# Shaping a minibinder against an ArsC family regulator

The target, an ArsC family transcriptional regulator from Flavobacteriaceae: MTILAKNERQLILYYDGTSELGKKVRAHAEASGAQLLPIDITETKVAATEWTEVAELLNCKVSELIATDHPVFKQTYGEDNVNLDADDALKVLEKNPETLVYPIAVRGQRAIRAKQSTDLRKLINPDTGDIPQP

The starting binder, 65 residues long: SEEEMSPFEQRLYRIFLRNPGLSPEEFIRELALAFQIYFKNNPDVDRDRFLRRLRRRLERARRRQ

Computed backbone of the complex, before any changes:
Amino acid sequence: MTILAKNERQLILYYDGTSELGKKVRAHAEASGAQLLPIDITETKVAATEWTEVAELLNCKVSELIATDHPVFKQTYGEDNVNLDADDALKVLEKNPETLVYPIAVRGQRAIRAKQSTDLRKLINPDTGDIPQP
Amino acid sequence: SEEEMSPFEQRLYRIFLRNPGLSPEEFIRELALAFQIYFKNNPDVDRDRFLRRLRRRLERARRRQ
Repeated sequence: MTILAKNERQLILYYDGTSELGKKVRAHAEASGAQLLPIDITETKVAATEWTEVAELLNCKVSELIATDHPVFKQTYGEDNVNLDADDALKVLEKNPETLVYPIAVRGQRAIRAKQSTDLRKLINPDTGDIPQP
Repeated sequence: SEEEMSPFEQRLYRIFLRNPGLSPEEFIRELALAFQIYFKNNPDVDRDRFLRRLRRRLERARRRQ
């Protein structure tokens, strides 16, 4: 059992509270009635092991969590230095959490990247906040 | 004479000039992650030679300021 799977009804949201998408997804999650644990990644340090577990649930590399075209990334690391191994990607997330490309929602053993706030419906029944039926 | 600076070096040099309170060593240390990523993306670059060359350029810049 992973740390993220201990409460199957809790909706964990990793988001950038300064970004427009982050604010919209957070607001949707708050309105849903789900048991929300909001994690503003610009205010709360997320452990490297937690990012690794999140990426595993998403079936992606940790480097895929980072927007290498983000202005902060380009200013700090350069436009041509976009290939990141897992160790470097974790360090980038620690130093520049605003480079997280999408908010990430986790519920039980499922995770999704919220490219828009309505993507939360994959994890939340919008009227009740319960886990959606198949 | 010196080789021309890559775009990465030129960007770093401009940042260094805007931060007159940082020594060359402090600057290089503050950007350790950026250098690590650069060297992994540019494996043909000799890390030690690159950093020695960059350090000399930054030292010269401070003498002019």

The site lay between target residues Lys74 and Asn96, where a loop joined two helical stretches. It offered nonpolar surface at Tyr77, Leu84 and Val92, negative charge at Asp85 and Asp88, and positive charge at Lys91 and Lys95. The binder met it with helix 2, resting Leu33 and Ile37 on the nonpolar surface.

All structures and binding outcomes here were predicted, and experiments might show otherwise. Each candidate was made from, and compared with, the best design so far, called the working design.

## Helix 2 and the target loop

The first candidate was Tyr38Asn/Asn41Ser. Binder Tyr38 only grazed target Asn81, whereas Asn41 lay against Asn81 and hydrogen-bonded to Asn83. The pair came out behind in the prediction. No reliable bound arrangement emerged. Serine may have been too short to reach the loop, though either mutation could have been responsible.

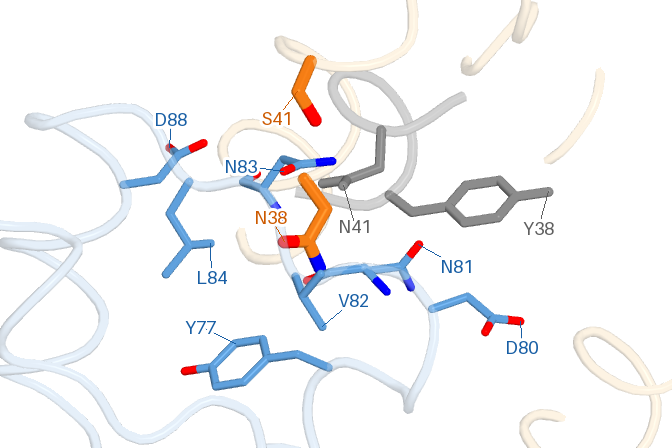
Tyr38Asn/Asn41Ser overlaid on the earlier pose near target Asn81 and Asn83, with old side chains gray, new ones orange and target residues blue. In every panel, a dashed line is a polar contact in that particular model; the text follows the consensus of the predictions, so the two can differ.

Ala34Asp/Tyr38Thr changed the same tyrosine along with an alanine that sat against target Tyr77. The result was a predicted loss, and the binder's placement was uncertain. Aspartate and threonine are both relatively poor helix formers, so either might have unsettled helix 2.

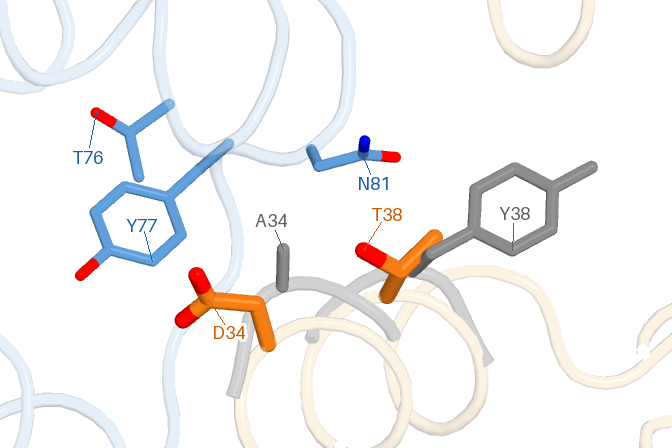
Ala34Asp/Tyr38Thr overlaid on the earlier pose, beside target Thr76, Tyr77 and Asn81.

Ala34Glu altered only the alanine facing target Tyr77. It came out far ahead in the prediction and became the working design. Glu34 touched target Thr76, made a backbone hydrogen bond with Tyr77 and formed a salt bridge with Lys95. Helix 1 joined in too: binder Phe8 met Thr76 and Tyr77, and Arg11 hydrogen-bonded to the Thr76 backbone. Meanwhile, binder Leu33 left Tyr77, and Ile37 and Asn41 left Asn81. Glutamate's reach and charge probably anchored the binder in a position that let both helices engage.

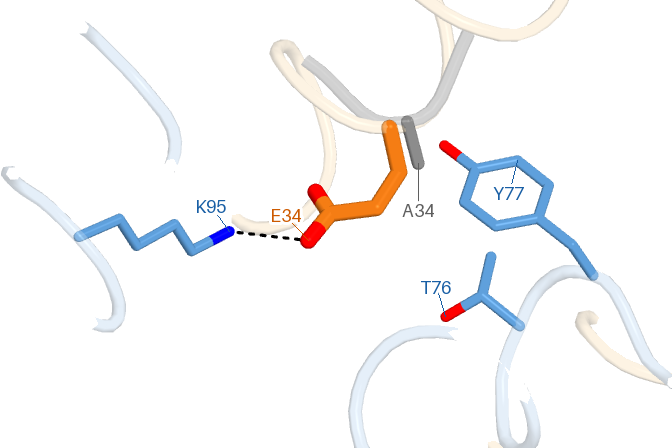
Ala34Glu with target Thr76, Tyr77 and Lys95.

## The contact faces of helices 1 and 2

In Arg11Tyr/Asn41Arg, the outgoing arginine had hydrogen-bonded to the target backbone at Thr76 and Tyr77, and the asparagine to that of Asn83. This candidate was expected to be a much weaker binder. It had no dependable pose. Tyrosine cannot reproduce arginine's array of hydrogen-bond donors, and arginine may have been too long for position 41.

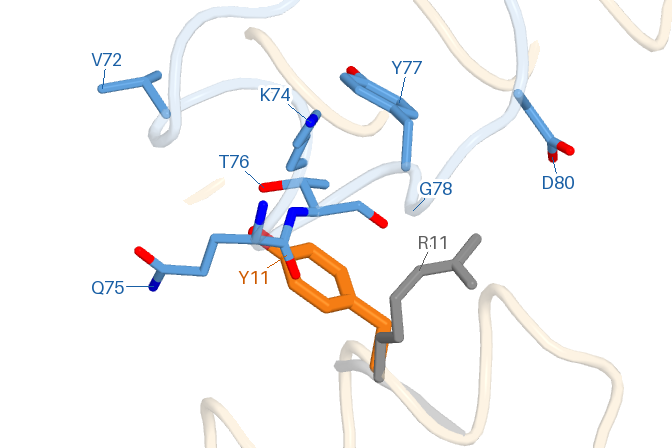
Arg11Tyr overlaid on the earlier pose, near target Thr76, Tyr77, Gly78 and Asp80.

Lys40Met replaced a lysine that formed salt bridges with target Asp85 and Asp88. A large predicted loss followed, leaving the complex poorly defined. Methionine is similarly long but neutral, which suggested that this acidic patch needed the positive charge.

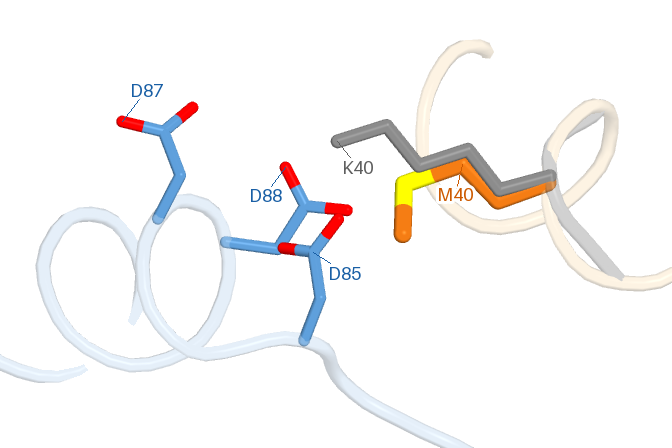
Lys40Met overlaid on the earlier pose, beside target Asp85, Asp87 and Asp88.

Phe8Ile exchanged the ring lying on target Thr76 and Tyr77 for a branched aliphatic group. The prediction put it far behind, with no trustworthy placement. Hydrophobicity alone was apparently insufficient; the ring's reach and flat face probably mattered.

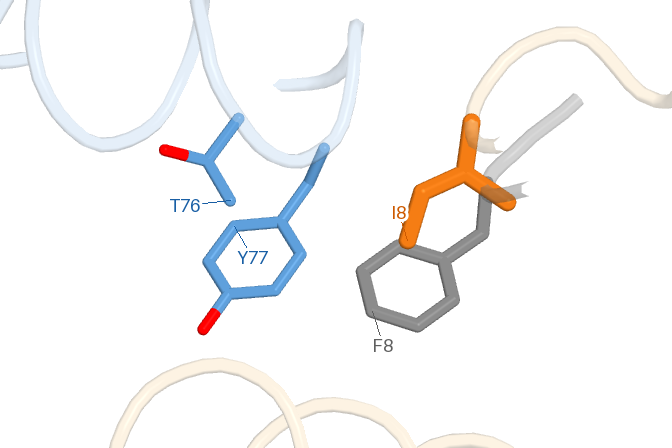
Phe8Ile with target Thr76 and Tyr77.

Arg11Gln/Asn41Phe revisited the residues that bonded to the target backbone at Thr76, Tyr77 and Asn83. It fell far behind in the prediction, and its contacts could not be assigned reliably. Glutamine lacks arginine's length and charge, while phenylalanine's side chain cannot replace a hydrogen bond, so either could have loosened the grip.

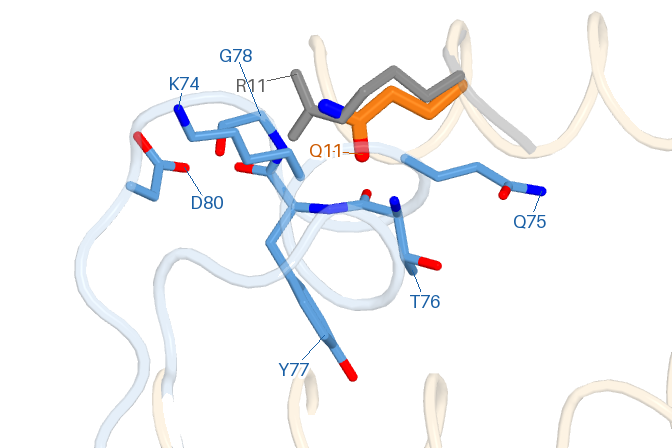
Arg11Gln overlaid on the earlier pose, near target Thr76, Tyr77 and Asp80.

Glu30Gln/Leu33Asp changed a glutamate that shared a backbone hydrogen bond with target Lys95 and a leucine nestled against Lys91, Val92 and Lys95. Much weaker binding was predicted, without a clear bound structure. Despite the nearby lysines, aspartate probably suited this spot poorly, since leucine had covered nonpolar atoms. The effect of Glu30Gln was not separated.

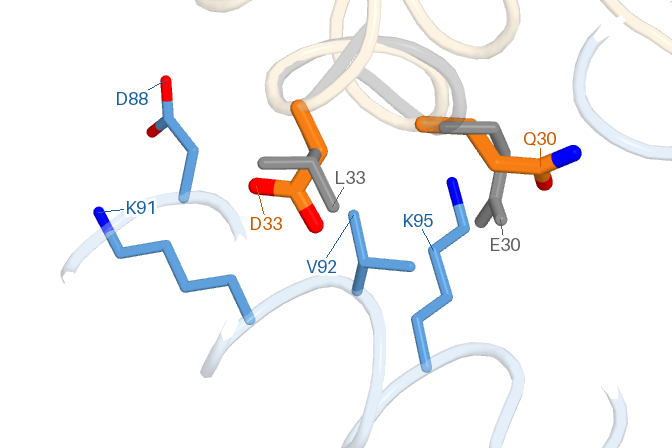
Glu30Gln/Leu33Asp overlaid on the earlier pose, with target Lys91, Val92 and Lys95.

Ile15Leu/Leu31Phe involved an isoleucine touching target Gln75 and a leucine that just brushed Lys95. The pair gave a predicted gain and joined Glu34 in the working design. Leu15 still touched Gln75, and Phe31 still only brushed Lys95, so these contacts did not explain the result. Better packing between the binder's helices was one possibility.

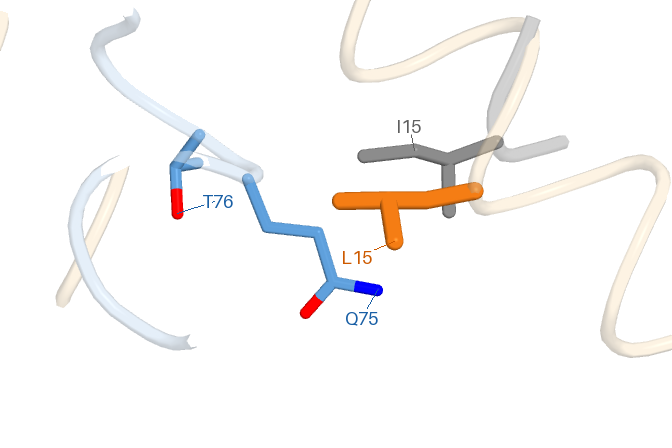
Ile15Leu with target Gln75 and Thr76.

## The middle of helix 2 and the surrounding scaffold

Glu34Ala/Gln36His replaced the glutamate contacting target Thr76, Tyr77 and Lys95, plus a glutamine hydrogen-bonded to Asp88. The predicted loss was large. His36 kept that hydrogen bond, and Ala34 still touched Thr76 and Tyr77, but the Lys95 salt bridge passed to binder Glu30. Binder Phe8 lost its contacts and Arg11 its bond to Thr76, suggesting that helix 1 had shifted.

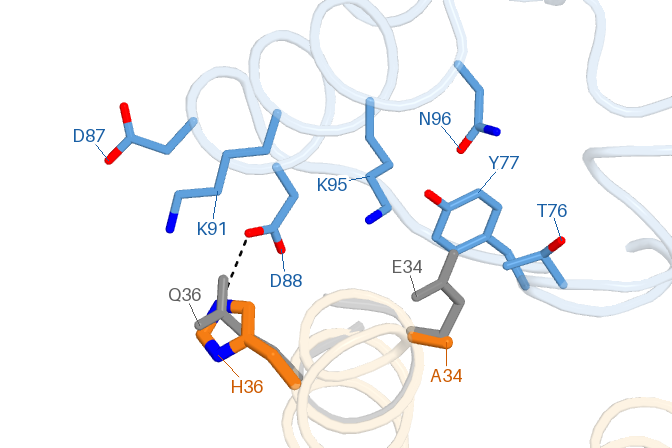
Glu34Ala/Gln36His with target Thr76, Tyr77, Asp88 and Lys95.

Glu34Ala/Arg62Ala paired the same reversion with replacement of a helix 3 arginine that had no lasting target contact. It too came out far behind in the prediction. Ala62 stayed off the target, and Phe8 again disengaged. New contacts from binder Glu30, Phe31 and Leu33 to target Lys95, Thr76 and Tyr77, respectively, apparently could not compensate.

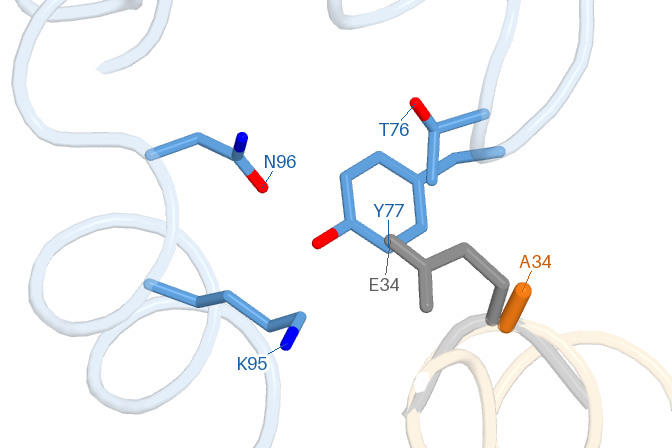
Glu34Ala with target Thr76, Tyr77, Lys95 and Asn96.

Ala32Ser/Gln36His changed an alanine outside the interface and the glutamine bonded to target Asp88. A far weaker binder was expected. Ser32 made no regular contact and His36 retained the bond, but binder Arg11 lost a salt bridge that the working design made with target Asp80, and Asn41 no longer packed against Asn83. Histidine's bulk or serine's weaker helix preference might have disturbed the fit.

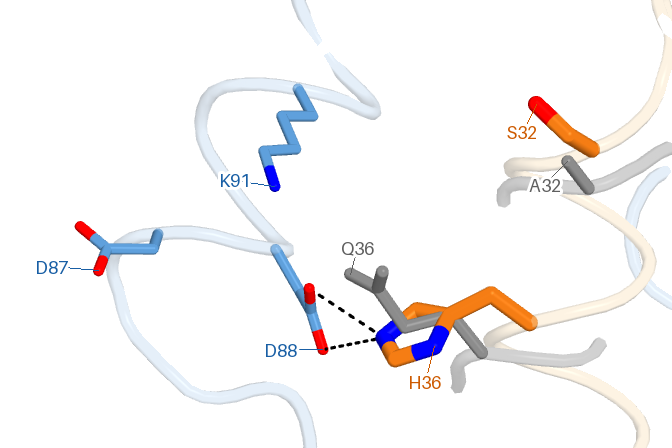
Ala32Ser/Gln36His with target Asp87, Asp88 and Lys91.

Arg18Ala/Glu34Ala removed an arginine that skimmed target Gln75 and the glutamate paired with Lys95. This brought another large predicted loss. Ala18 had no persistent contact, Ala34 stayed against Thr76 and Tyr77, and binder Phe8 came away. The same pattern with different partner mutations supported the inference that Glu34 helped seat helix 1.

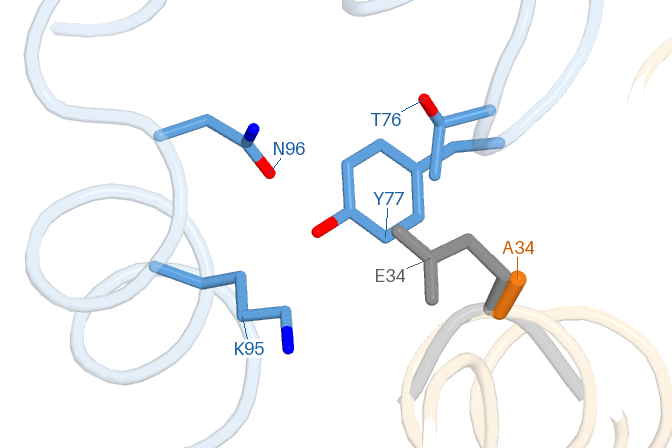
Glu34Ala beside target Thr76, Tyr77 and Lys95.

Phe50Glu altered a helix 3 residue with no consistent target contact. The candidate landed far behind in the prediction. Glu50 did not engage the target either, yet binder Phe8 lost its contacts and Arg11 its Asp80 salt bridge, while Leu15 and Leu33 met target Thr76 and Tyr77, respectively. Replacing an aromatic ring with a charge may have disrupted the core supporting the interface.

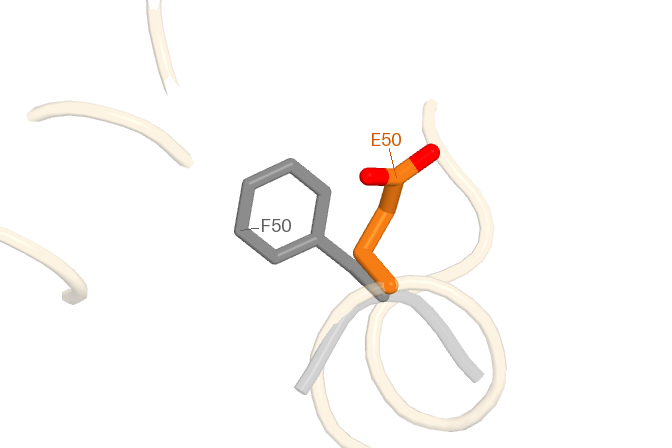
Phe50Glu, with no target residue near enough to draw.

Gln36His/Arg57Tyr changed the partner of target Asp88 and a helix 3 arginine off the interface. Predicted binding was much weaker. His36 still bonded to Asp88, and Tyr57 made no lasting contact. Binder Asn41 and Asn42 gained contacts with target Val82 and Glu79, but Phe8 and Arg11 lost Thr76. Histidine's recurrence in such losses cast suspicion on it, although it was never tested alone.

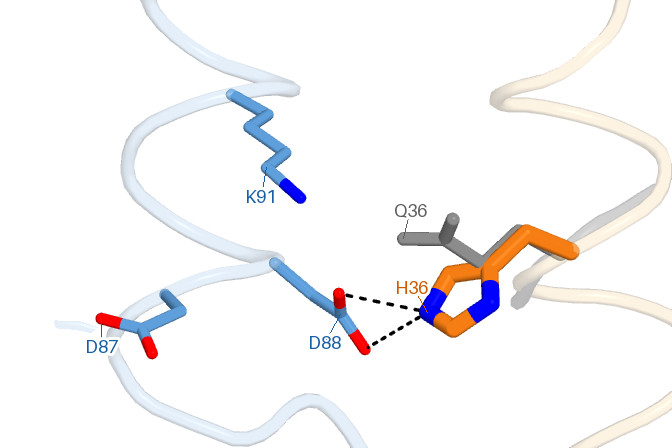
Gln36His with target Asp87, Asp88 and Lys91.

Ser6Met replaced a binder loop residue that lacked any stable target contact. The prediction was essentially unchanged, and the working design kept serine. Methionine also stayed clear of the target, which probably explained the tolerance.

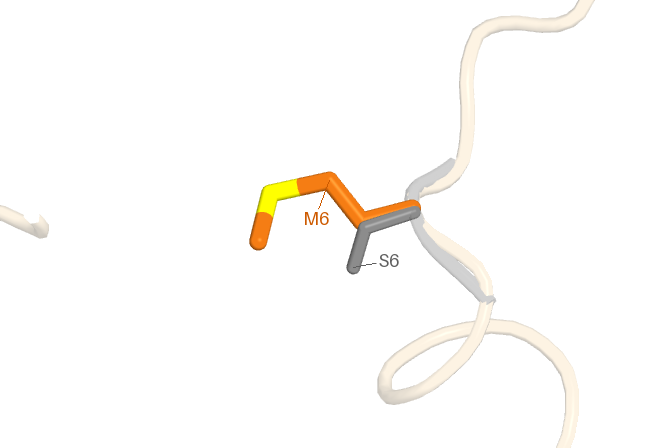
Ser6Met, with no target residue within drawing range.

## The whole interface

The best design carried Ile15Leu/Leu31Phe/Ala34Glu and came out far ahead of the start in the prediction.

Its sequence: SEEEMSPFEQRLYRLFLRNPGLSPEEFIREFALEFQIYFKNNPDVDRDRFLRRLRRRLERARRRQ

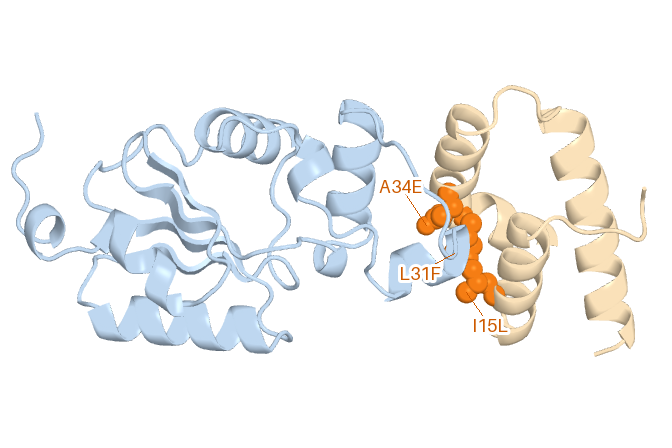
The final complex, with the target pale blue, the binder pale orange and side chains differing from the start as orange spheres.

The predictions favored a binder that engaged target Thr76 and Tyr77 with two helices. On helix 2, that meant glutamate at 34 reaching target Lys95, a positive charge at 40 facing Asp85 and Asp88, and nonpolar side chains at 33 and 37. The amides of binder Gln36 and Asn41 supplied hydrogen bonds. On helix 1, they favored an aromatic ring at 8 and arginine at 11 against the target backbone and Asp80. Leu15 and Phe31 helped as a pair.

The clearest things to avoid were shortening Glu34 to alanine, neutralizing Lys40, trading Phe8 for isoleucine and putting a charge in place of Phe50. Replacements at binder positions 11, 33, 36 and 41 were also disfavored, though only ever in combination with other mutations.